What is the target here? It is a protein annotated as a plasmid stabilization system, from the bacterium Sulfurimonas, and the sequence shown may be one domain of it.

Target sequence: MRIVRSKKYTTSLQEIMKFISFDSKNRALGFRNQLDKQISNIVNMPYKCRKSIYFDDEDIRDLIYKGYTIVYKVDEEKSTITIAGIKKYKAEL

Where on it does the binder sit? The site has three parts. One is a helical surface with F19, I20, F22, D23, R27, G30, F31 and Q34. Another is a set of strand residues, R61 to Y65 and Y68. The third is made of loops carrying Y47 to K51, K66, G67, Y89, A91 and E92. It therefore offers greasy and aromatic patches, several positive charges and exposed backbone.

What is the binder at the outset? It is a 93-residue minibinder made of four helices. Helix 1 lies along the target's helical surface, helix 3 runs by the strands, and the loop after helix 3 meets the target's R50 region.

Starting binder sequence: SEEKEILLISILNSIMHSVDDDEVIEELKKRFPGDKELIDLVKEYFKYLSMFEKKLNENDESEESKKKIAEYHKKLLILEEKIEKRLKKLINQ

A model of the two together, with the target as the first chain:
Amino acid sequence: MRIVRSKKYTTSLQEIMKFISFDSKNRALGFRNQLDKQISNIVNMPYKCRKSIYFDDEDIRDLIYKGYTIVYKVDEEKSTITIAGIKKYKAEL
Amino acid sequence: SEEKEILLISILNSIMHSVDDDEVIEELKKRFPGDKELIDLVKEYFKYLSMFEKKLNENDESEESKKKIAEYHKKLLILEEKIEKRLKKLINQ
Repeated sequence: MRIVRSKKYTTSLQEIMKFISFDSKNRALGFRNQLDKQISNIVNMPYKCRKSIYFDDEDIRDLIYKGYTIVYKVDEEKSTITIAGIKKYKAEL
Repeated sequence: SEEKEILLISILNSIMHSVDDDEVIEELKKRFPGDKELIDLVKEYFKYLSMFEKKLNENDESEESKKKIAEYHKKLLILEEKIEKRLKKLINQ
């Protein structure tokens, strides 16, 4: 399966990295590198993460990293995992 | 002042987007020597964040797991508030 990053994800990540870069450019790059490693591991077990709290769809999952939610969709027919967005974690409460 | 507010945001950012928790702890010790309260709060924050991420990424949707996740999230929010309050005191001295 291949990973595709949406424009929404890329744009949101850029805003987060700008925020982190204010203090440390190296910390921002390290944050992104570790996040990319977590995302690359999704292909090993695409349904390991929980069903997304934002969508009523078993193919949409939430990966949690450093208090952020990375929303992704598994499309087995196209052998594609789409990284749909990244946002600060919010509880159901 | 504007300079103190920028410093507060920078330090909070370094804690919340930490890649290397031990490095962040050592930087805080250098900036606020002798302030054990801040260090203990930040160490506890890192501990609960790790437990929170692990629990969410285990894909255990039992009611017991959901209760633990909610407990950890509440603790993280309290710790973030305490860290911000302590930092404000330290920066404004």

How are the outcomes known? Every structure and every binding outcome described here is computed from predicted interfaces; nothing has been measured. Each trial is compared with the parent sequence, meaning the best design at that moment.

What happens when the loop residue E61 is replaced by an aromatic one, E61→Y? In the starting design, the binder's E61 only grazes the target's R50 and K51. The substitution is predicted to destabilize the complex, so the parent sequence stays as it is. The model offers no dependable view of the new side chain. A likely reason is charge: glutamate is negative and sits near two positive target residues, while tyrosine is neutral.

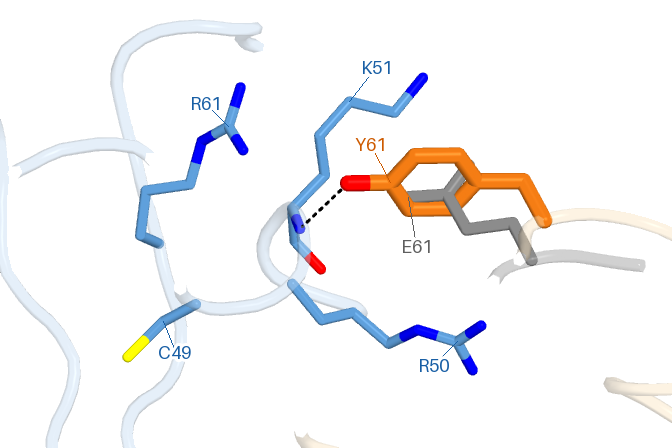
Close-up of E61→Y on the binder, with the old side chain in gray, the new one in orange and the target's C49, R50, K51 and R61 in blue. Only one of the repeated predictions is pictured each time, with dashes for its possible hydrogen bonds; only those that persist from model to model count as bonds in the text.

Does the shape of a greasy residue matter at M16, in helix 1? The trial is M16→I, and the binder's methionine makes only marginal contact with the target's K66. By the model, the variant is less likely to bind, and the parent sequence is kept. The new contacts cannot be read with confidence, and so slight an old contact does not explain the loss.

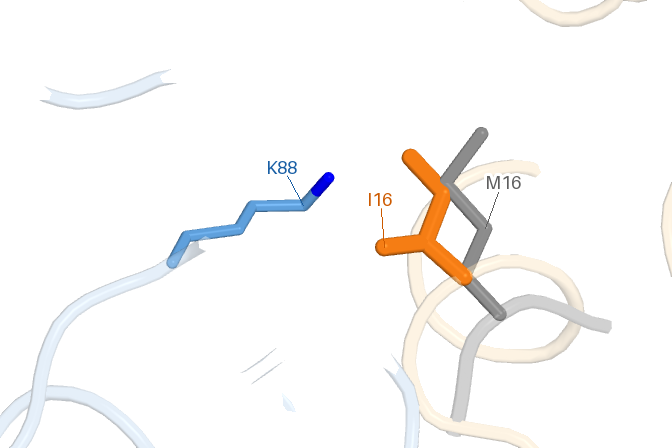
Close-up of M16→I on the binder, with the target's K88.

Can N13, also in helix 1, take a negative charge? The parent's asparagine uses its side chain to hydrogen-bond to the backbone of the target's F19, and it rests against F19 and I20. The substitution is N13→D. Predicted affinity falls, and the parent sequence is unchanged. No trustworthy placement of the aspartate emerges, but a charged group is probably a poor neighbor for two greasy residues.

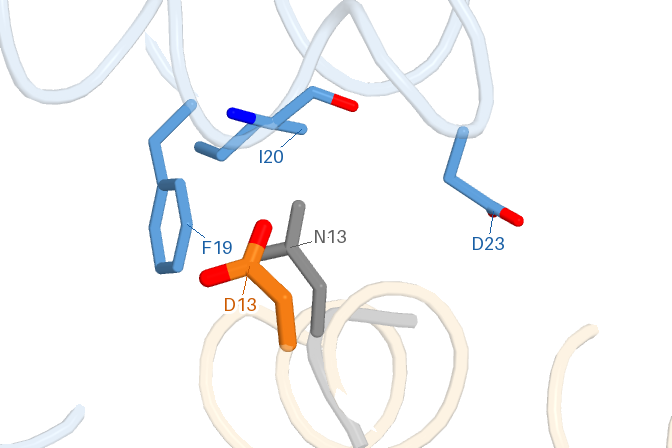
Close-up of N13→D on the binder, with the target's F19, I20 and D23.

What if two distant positions change together, I6→M/D60→W? The binder's I6, near the start of helix 1, lies against the target's F22. Its D60, in the loop after helix 3, hydrogen-bonds to the target's R50 through its own backbone. The pair is predicted to be harmful, and the parent sequence stands. The new contacts are not resolved for either residue. Tryptophan removes a negative charge close to R50, which may contribute, but the trial cannot say which substitution is responsible.

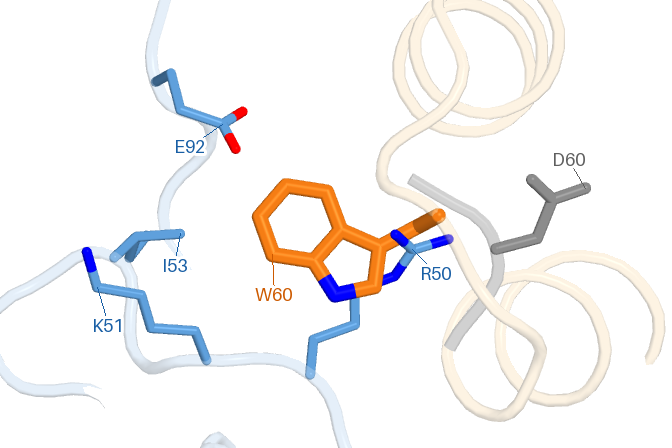
Close-up of D60→W on the binder, laid onto the earlier design's pose, with the target's R50, K51, I53 and E92.

Would an acid opposite an arginine help? In helix 1, the binder's S14 rests against the target's R27, and the trial is S14→D. The variant is predicted to be deleterious, so the parent sequence remains. That runs against simple charge pairing, since aspartate and arginine attract. The model gives no reliable position for D14, and the contacts leave the result unexplained.

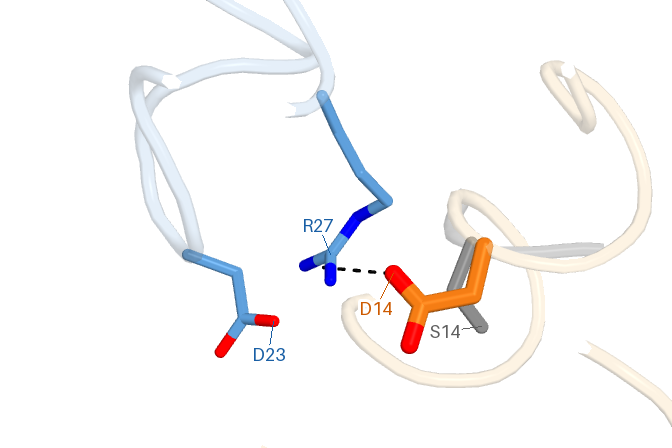
Close-up of S14→D on the binder, with the target's D23 and R27.

Can a greasy residue stand in for E53, in helix 3? This glutamate lies against the target's Y65, and its side chain hydrogen-bonds to the backbone of the target's K66. The substitution is E53→L. It is predicted to destabilize the complex and is not carried forward. Where the leucine settles is uncertain, yet one loss is clear from its chemistry: a leucine side chain cannot form that hydrogen bond.

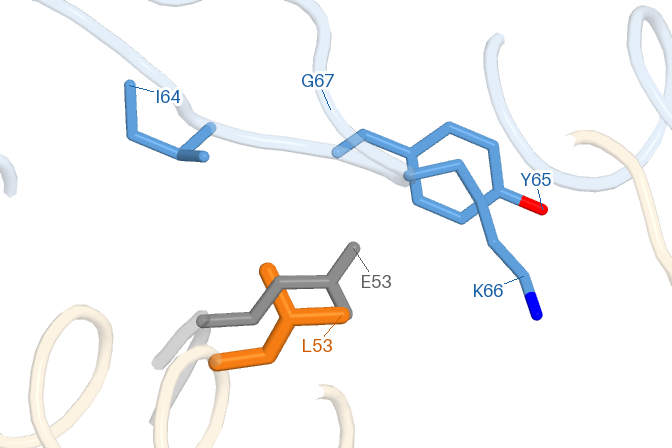
Close-up of E53→L on the binder, with the target's I64, Y65, K66 and G67.

What about trading two asparagines for larger, less polar residues, N13→I/N57→Y? The binder's N13 bonds to the backbone of the target's F19 and touches F19 and I20. Its N57, in helix 3, has a side-chain hydrogen bond to the backbone of the target's I64 and also packs there. The double variant is less likely to bind, by the model, and the parent sequence holds. Neither new residue is placed with confidence. Both original hydrogen bonds are at risk, and tyrosine is much bulkier than asparagine, but the two effects cannot be separated.

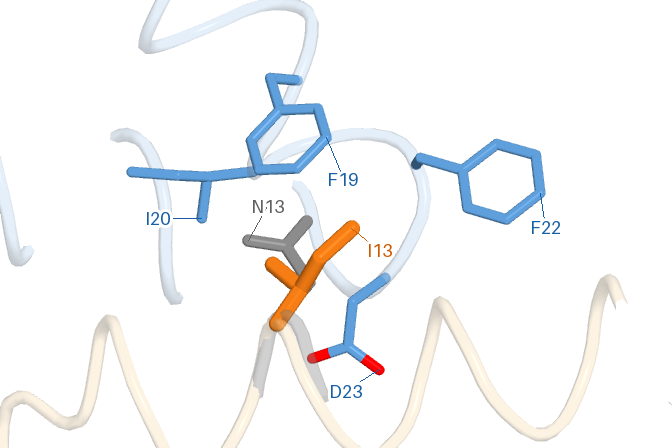
Close-up of N13→I on the binder, with the target's F19, I20, F22 and D23.

Does N13→I fare differently with another partner, in N13→I/V19→P? N13 has the contacts just described, while the binder's V19, in the loop after helix 1, sits against the target's G30 and F31. Predicted affinity rises by a large margin, and this double variant becomes the parent sequence. I13 now reaches the target's F19, I20, F22 and D23. P19 touches G30 and Q34, and the side chain of the binder's E61 gains a hydrogen bond to the backbone of K51. Two contacts disappear, I9 with F19 and L49 with K66. Isoleucine probably suits the greasy patch around F19, I20 and F22. Still, the pair shares the credit, because no trial tests either substitution alone.

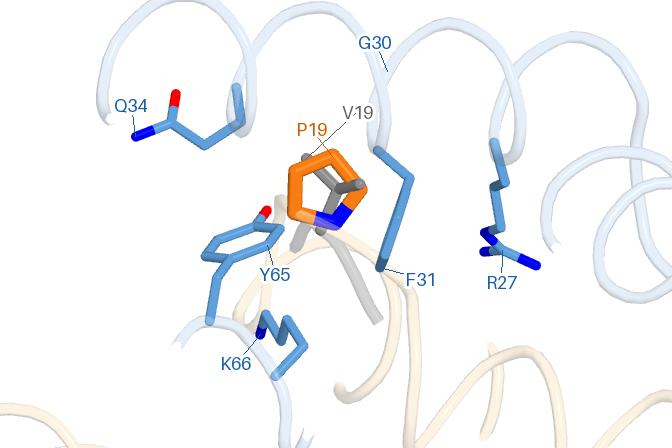
Close-up of V19→P on the binder, with the target's R27, G30, F31, Q34, Y65 and K66.

Does the new parent sequence tolerate tyrosine at position 61? The trial is E61→Y again, but now the glutamate's side chain is hydrogen-bonded to the backbone of the target's K51. The substitution is predicted to be strongly harmful, and the parent sequence stays. The tyrosine has no well-defined placement. As before, a negative charge is lost beside positive residues, and this time an existing hydrogen bond is at stake too.

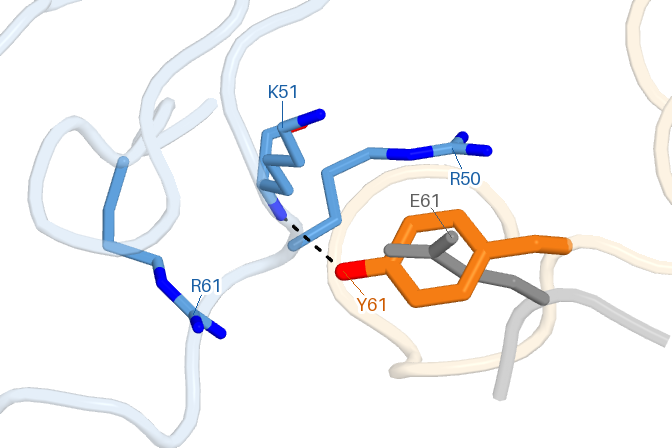
Close-up of E61→Y on the binder in the newer parent sequence, with the target's R50, K51 and R61.

If aspartate is a poor choice at position 14, what of something small and nonpolar? The trial is S14→A, where the binder's serine packs on the target's R27 without a hydrogen bond. The change is predicted to be beneficial, and A14 enters the parent sequence. Alanine keeps the contact with R27, and the binder's S18 now touches R27 as well, although E61 loses its bond to K51. The likely reason is modest: the serine's hydroxyl has no partner on the target, so little is given up by removing it.

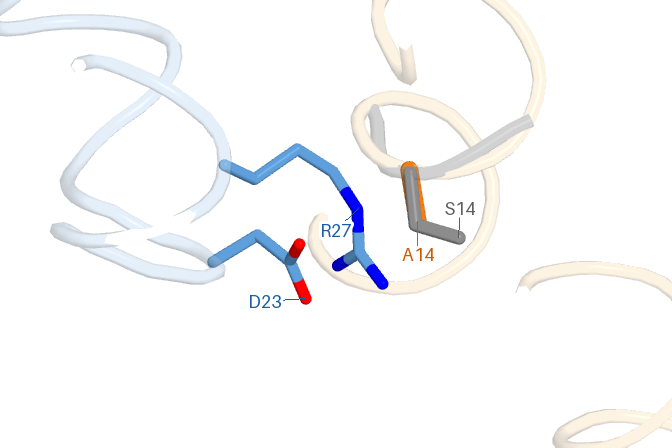
Close-up of S14→A on the binder, with the target's D23 and R27.

What follows from enlarging one helix 1 residue while returning another to its original identity, I9→W/I13→N? The binder's I9 lies on the target's F22, and I13 covers F19, I20, F22 and D23. The pair is predicted to destabilize the complex severely, and it is rejected. The model settles on no clear contacts for either residue. Asparagine is more polar and would serve the greasy patch less well, while tryptophan is far larger than isoleucine. Either could matter, and the trial does not divide the blame.

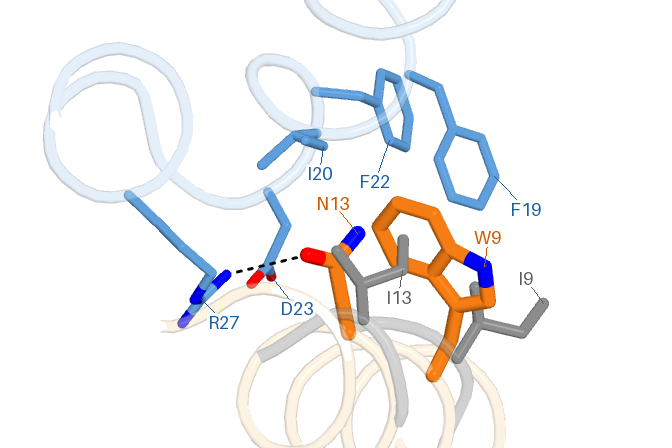
Close-up of I9→W/I13→N on the binder, with the target's F19, I20, F22, D23 and R27.

Can the edge of the interface be adjusted, with L49→F/E58→Q? The binder's L49, in helix 3, hardly reaches the target's K66 and G67. Its E58, in the following loop, hydrogen-bonds to R50 through its backbone. The pair is predicted to be neutral, so the parent sequence is retained. F49 packs on K66, and Q58 keeps its backbone bond, as expected when the side chain is not the part involved. Elsewhere, the binder's E23 gains a salt bridge with R27 while H73 loses its contact with Y89, a trade that may roughly balance.

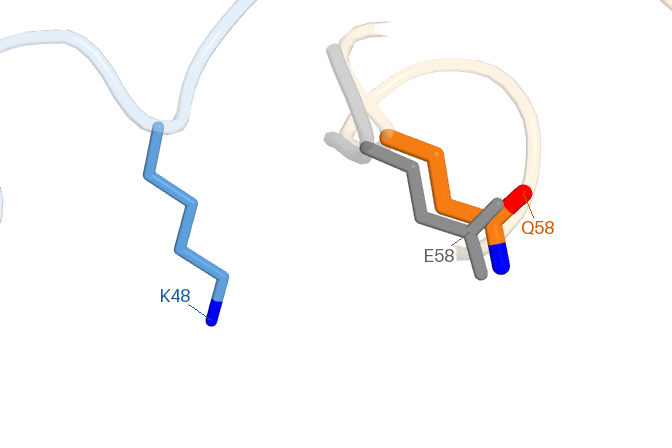
Close-up of E58→Q on the binder, with the target's K48.

Does E61→Y look any better now that A14 is in place? In this parent sequence, the binder's E61 again only skims the target's R50 and K51. The substitution is predicted to be deleterious, and by a wide margin, so it is not kept. This time the tyrosine can be seen: it packs on R50, and its side chain hydrogen-bonds to the backbone of K51. Those gains do not rescue it. Two contacts are lost elsewhere, S18 with R27 and N59 with K48. Loss of the negative charge remains the explanation that fits all the trials of this substitution.

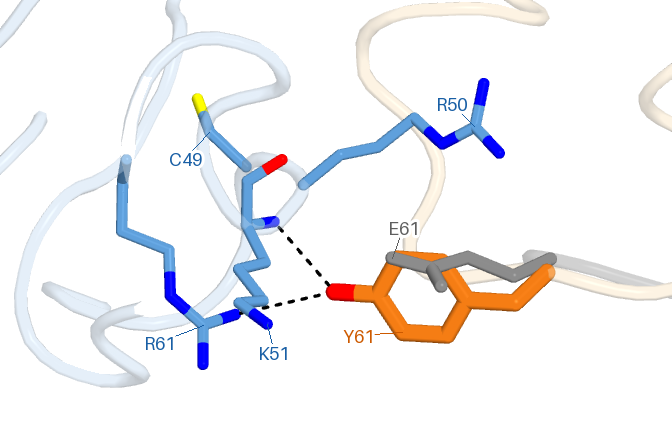
Close-up of E61→Y on the binder with A14 present, with the target's C49, R50, K51 and R61.

Does L56, in helix 3, need its bulk? It packs on the target's I64 and Y89, and its backbone hydrogen-bonds to R50. The trial is L56→A. The variant is more likely to bind, by the model, and becomes the parent sequence. A56 keeps the backbone bond and the contact with I64 but gives up Y89. Around it, the binder's F52 gains I64, I69 gains R50, and E61 regains its bond to the K51 backbone, while E53 loses its packing on Y65. A smaller side chain may leave its neighbors room to settle closer.

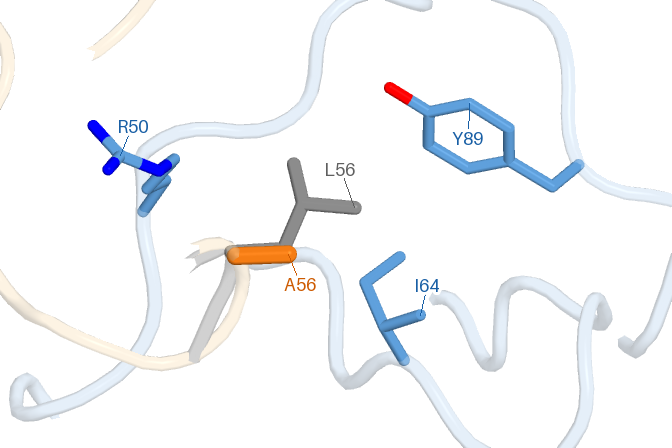
Close-up of L56→A on the binder, with the target's R50, I64 and Y89.

Can I6, near the start of helix 1, become charged? It packs on the target's F22, and the substitution is I6→K. It is predicted to stabilize the complex, and K6 is carried forward. The contact with F22 remains. Lysine plausibly works because its long carbon chain can lie against an aromatic ring, and its positive charge is compatible with one.

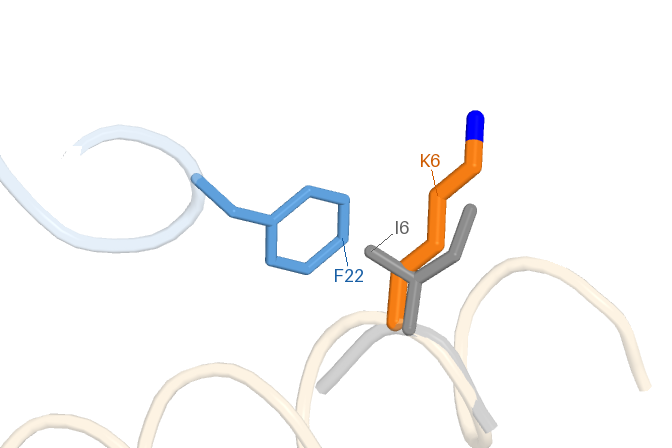
Close-up of I6→K on the binder, with the target's F22.

Does one positive residue serve as well as another at the binder's own K66, in helix 4? It lightly brushes the target's E92, and the trial is K66→R. The swap is predicted to be harmless but no improvement, so the parent sequence is unchanged. R66 touches E92 just as lightly, and the binder's N59 gains contact with K48. Charge is conserved at a marginal contact, which fits the lack of effect.

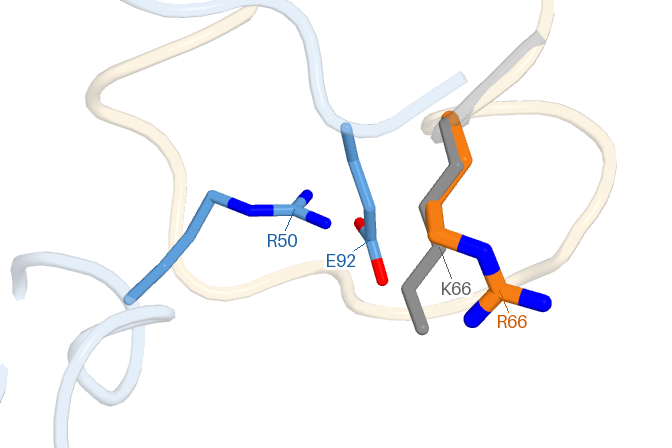
Close-up of K66→R on the binder, with the target's R50 and E92.

Which design is best overall? It is the parent sequence carrying I6→K/N13→I/S14→A/V19→P/L56→A, which is predicted to bind far better than the starting design.

Best binder sequence: SEEKEKLLISILIAIMHSPDDDEVIEELKKRFPGDKELIDLVKEYFKYLSMFEKKANENDESEESKKKIAEYHKKLLILEEKIEKRLKKLINQ

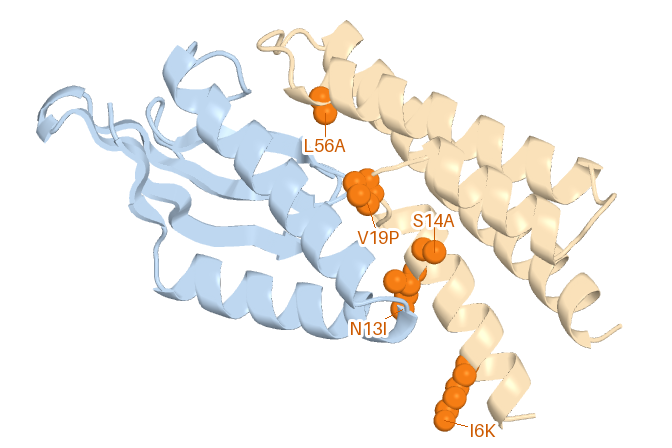
The whole final complex, with the target in pale blue, the binder in pale orange and the side chains that differ from the start as orange spheres.

What, then, does this target want from a binder? The predictions favor a helix 1 that meets F19, I20 and F22 with side chains able to cover greasy surface. Isoleucine at 13 appears in every improved design, though its first success comes together with P19, and aspartate there is disfavored. At position 6, lysine does well against F22. Facing R27, position 14 favors small, uncharged alanine over serine, and aspartate fares worse than serine.

And along helix 3 and the loop after it? There the target's exposed backbone and positive charges call for polar partners. The predictions favor keeping E53, whose side chain bonds to the K66 backbone, and probably N57, which does the same at I64, although N57 is only tested alongside another change. Position 56 favors alanine over leucine, so more bulk is not always better. Backbone bonds from 55, 56, 58 and 60 help hold R50, and Q58 shows that such a bond can survive a new side chain.

What is best avoided? The clearest warning is tyrosine at 61, which is predicted to be harmful in three different parent sequences; a negative residue near R50 and K51 is favored. Large aromatic residues at 9, 57 and 60 also appear only in losing pairs, so they invite caution rather than a firm rule.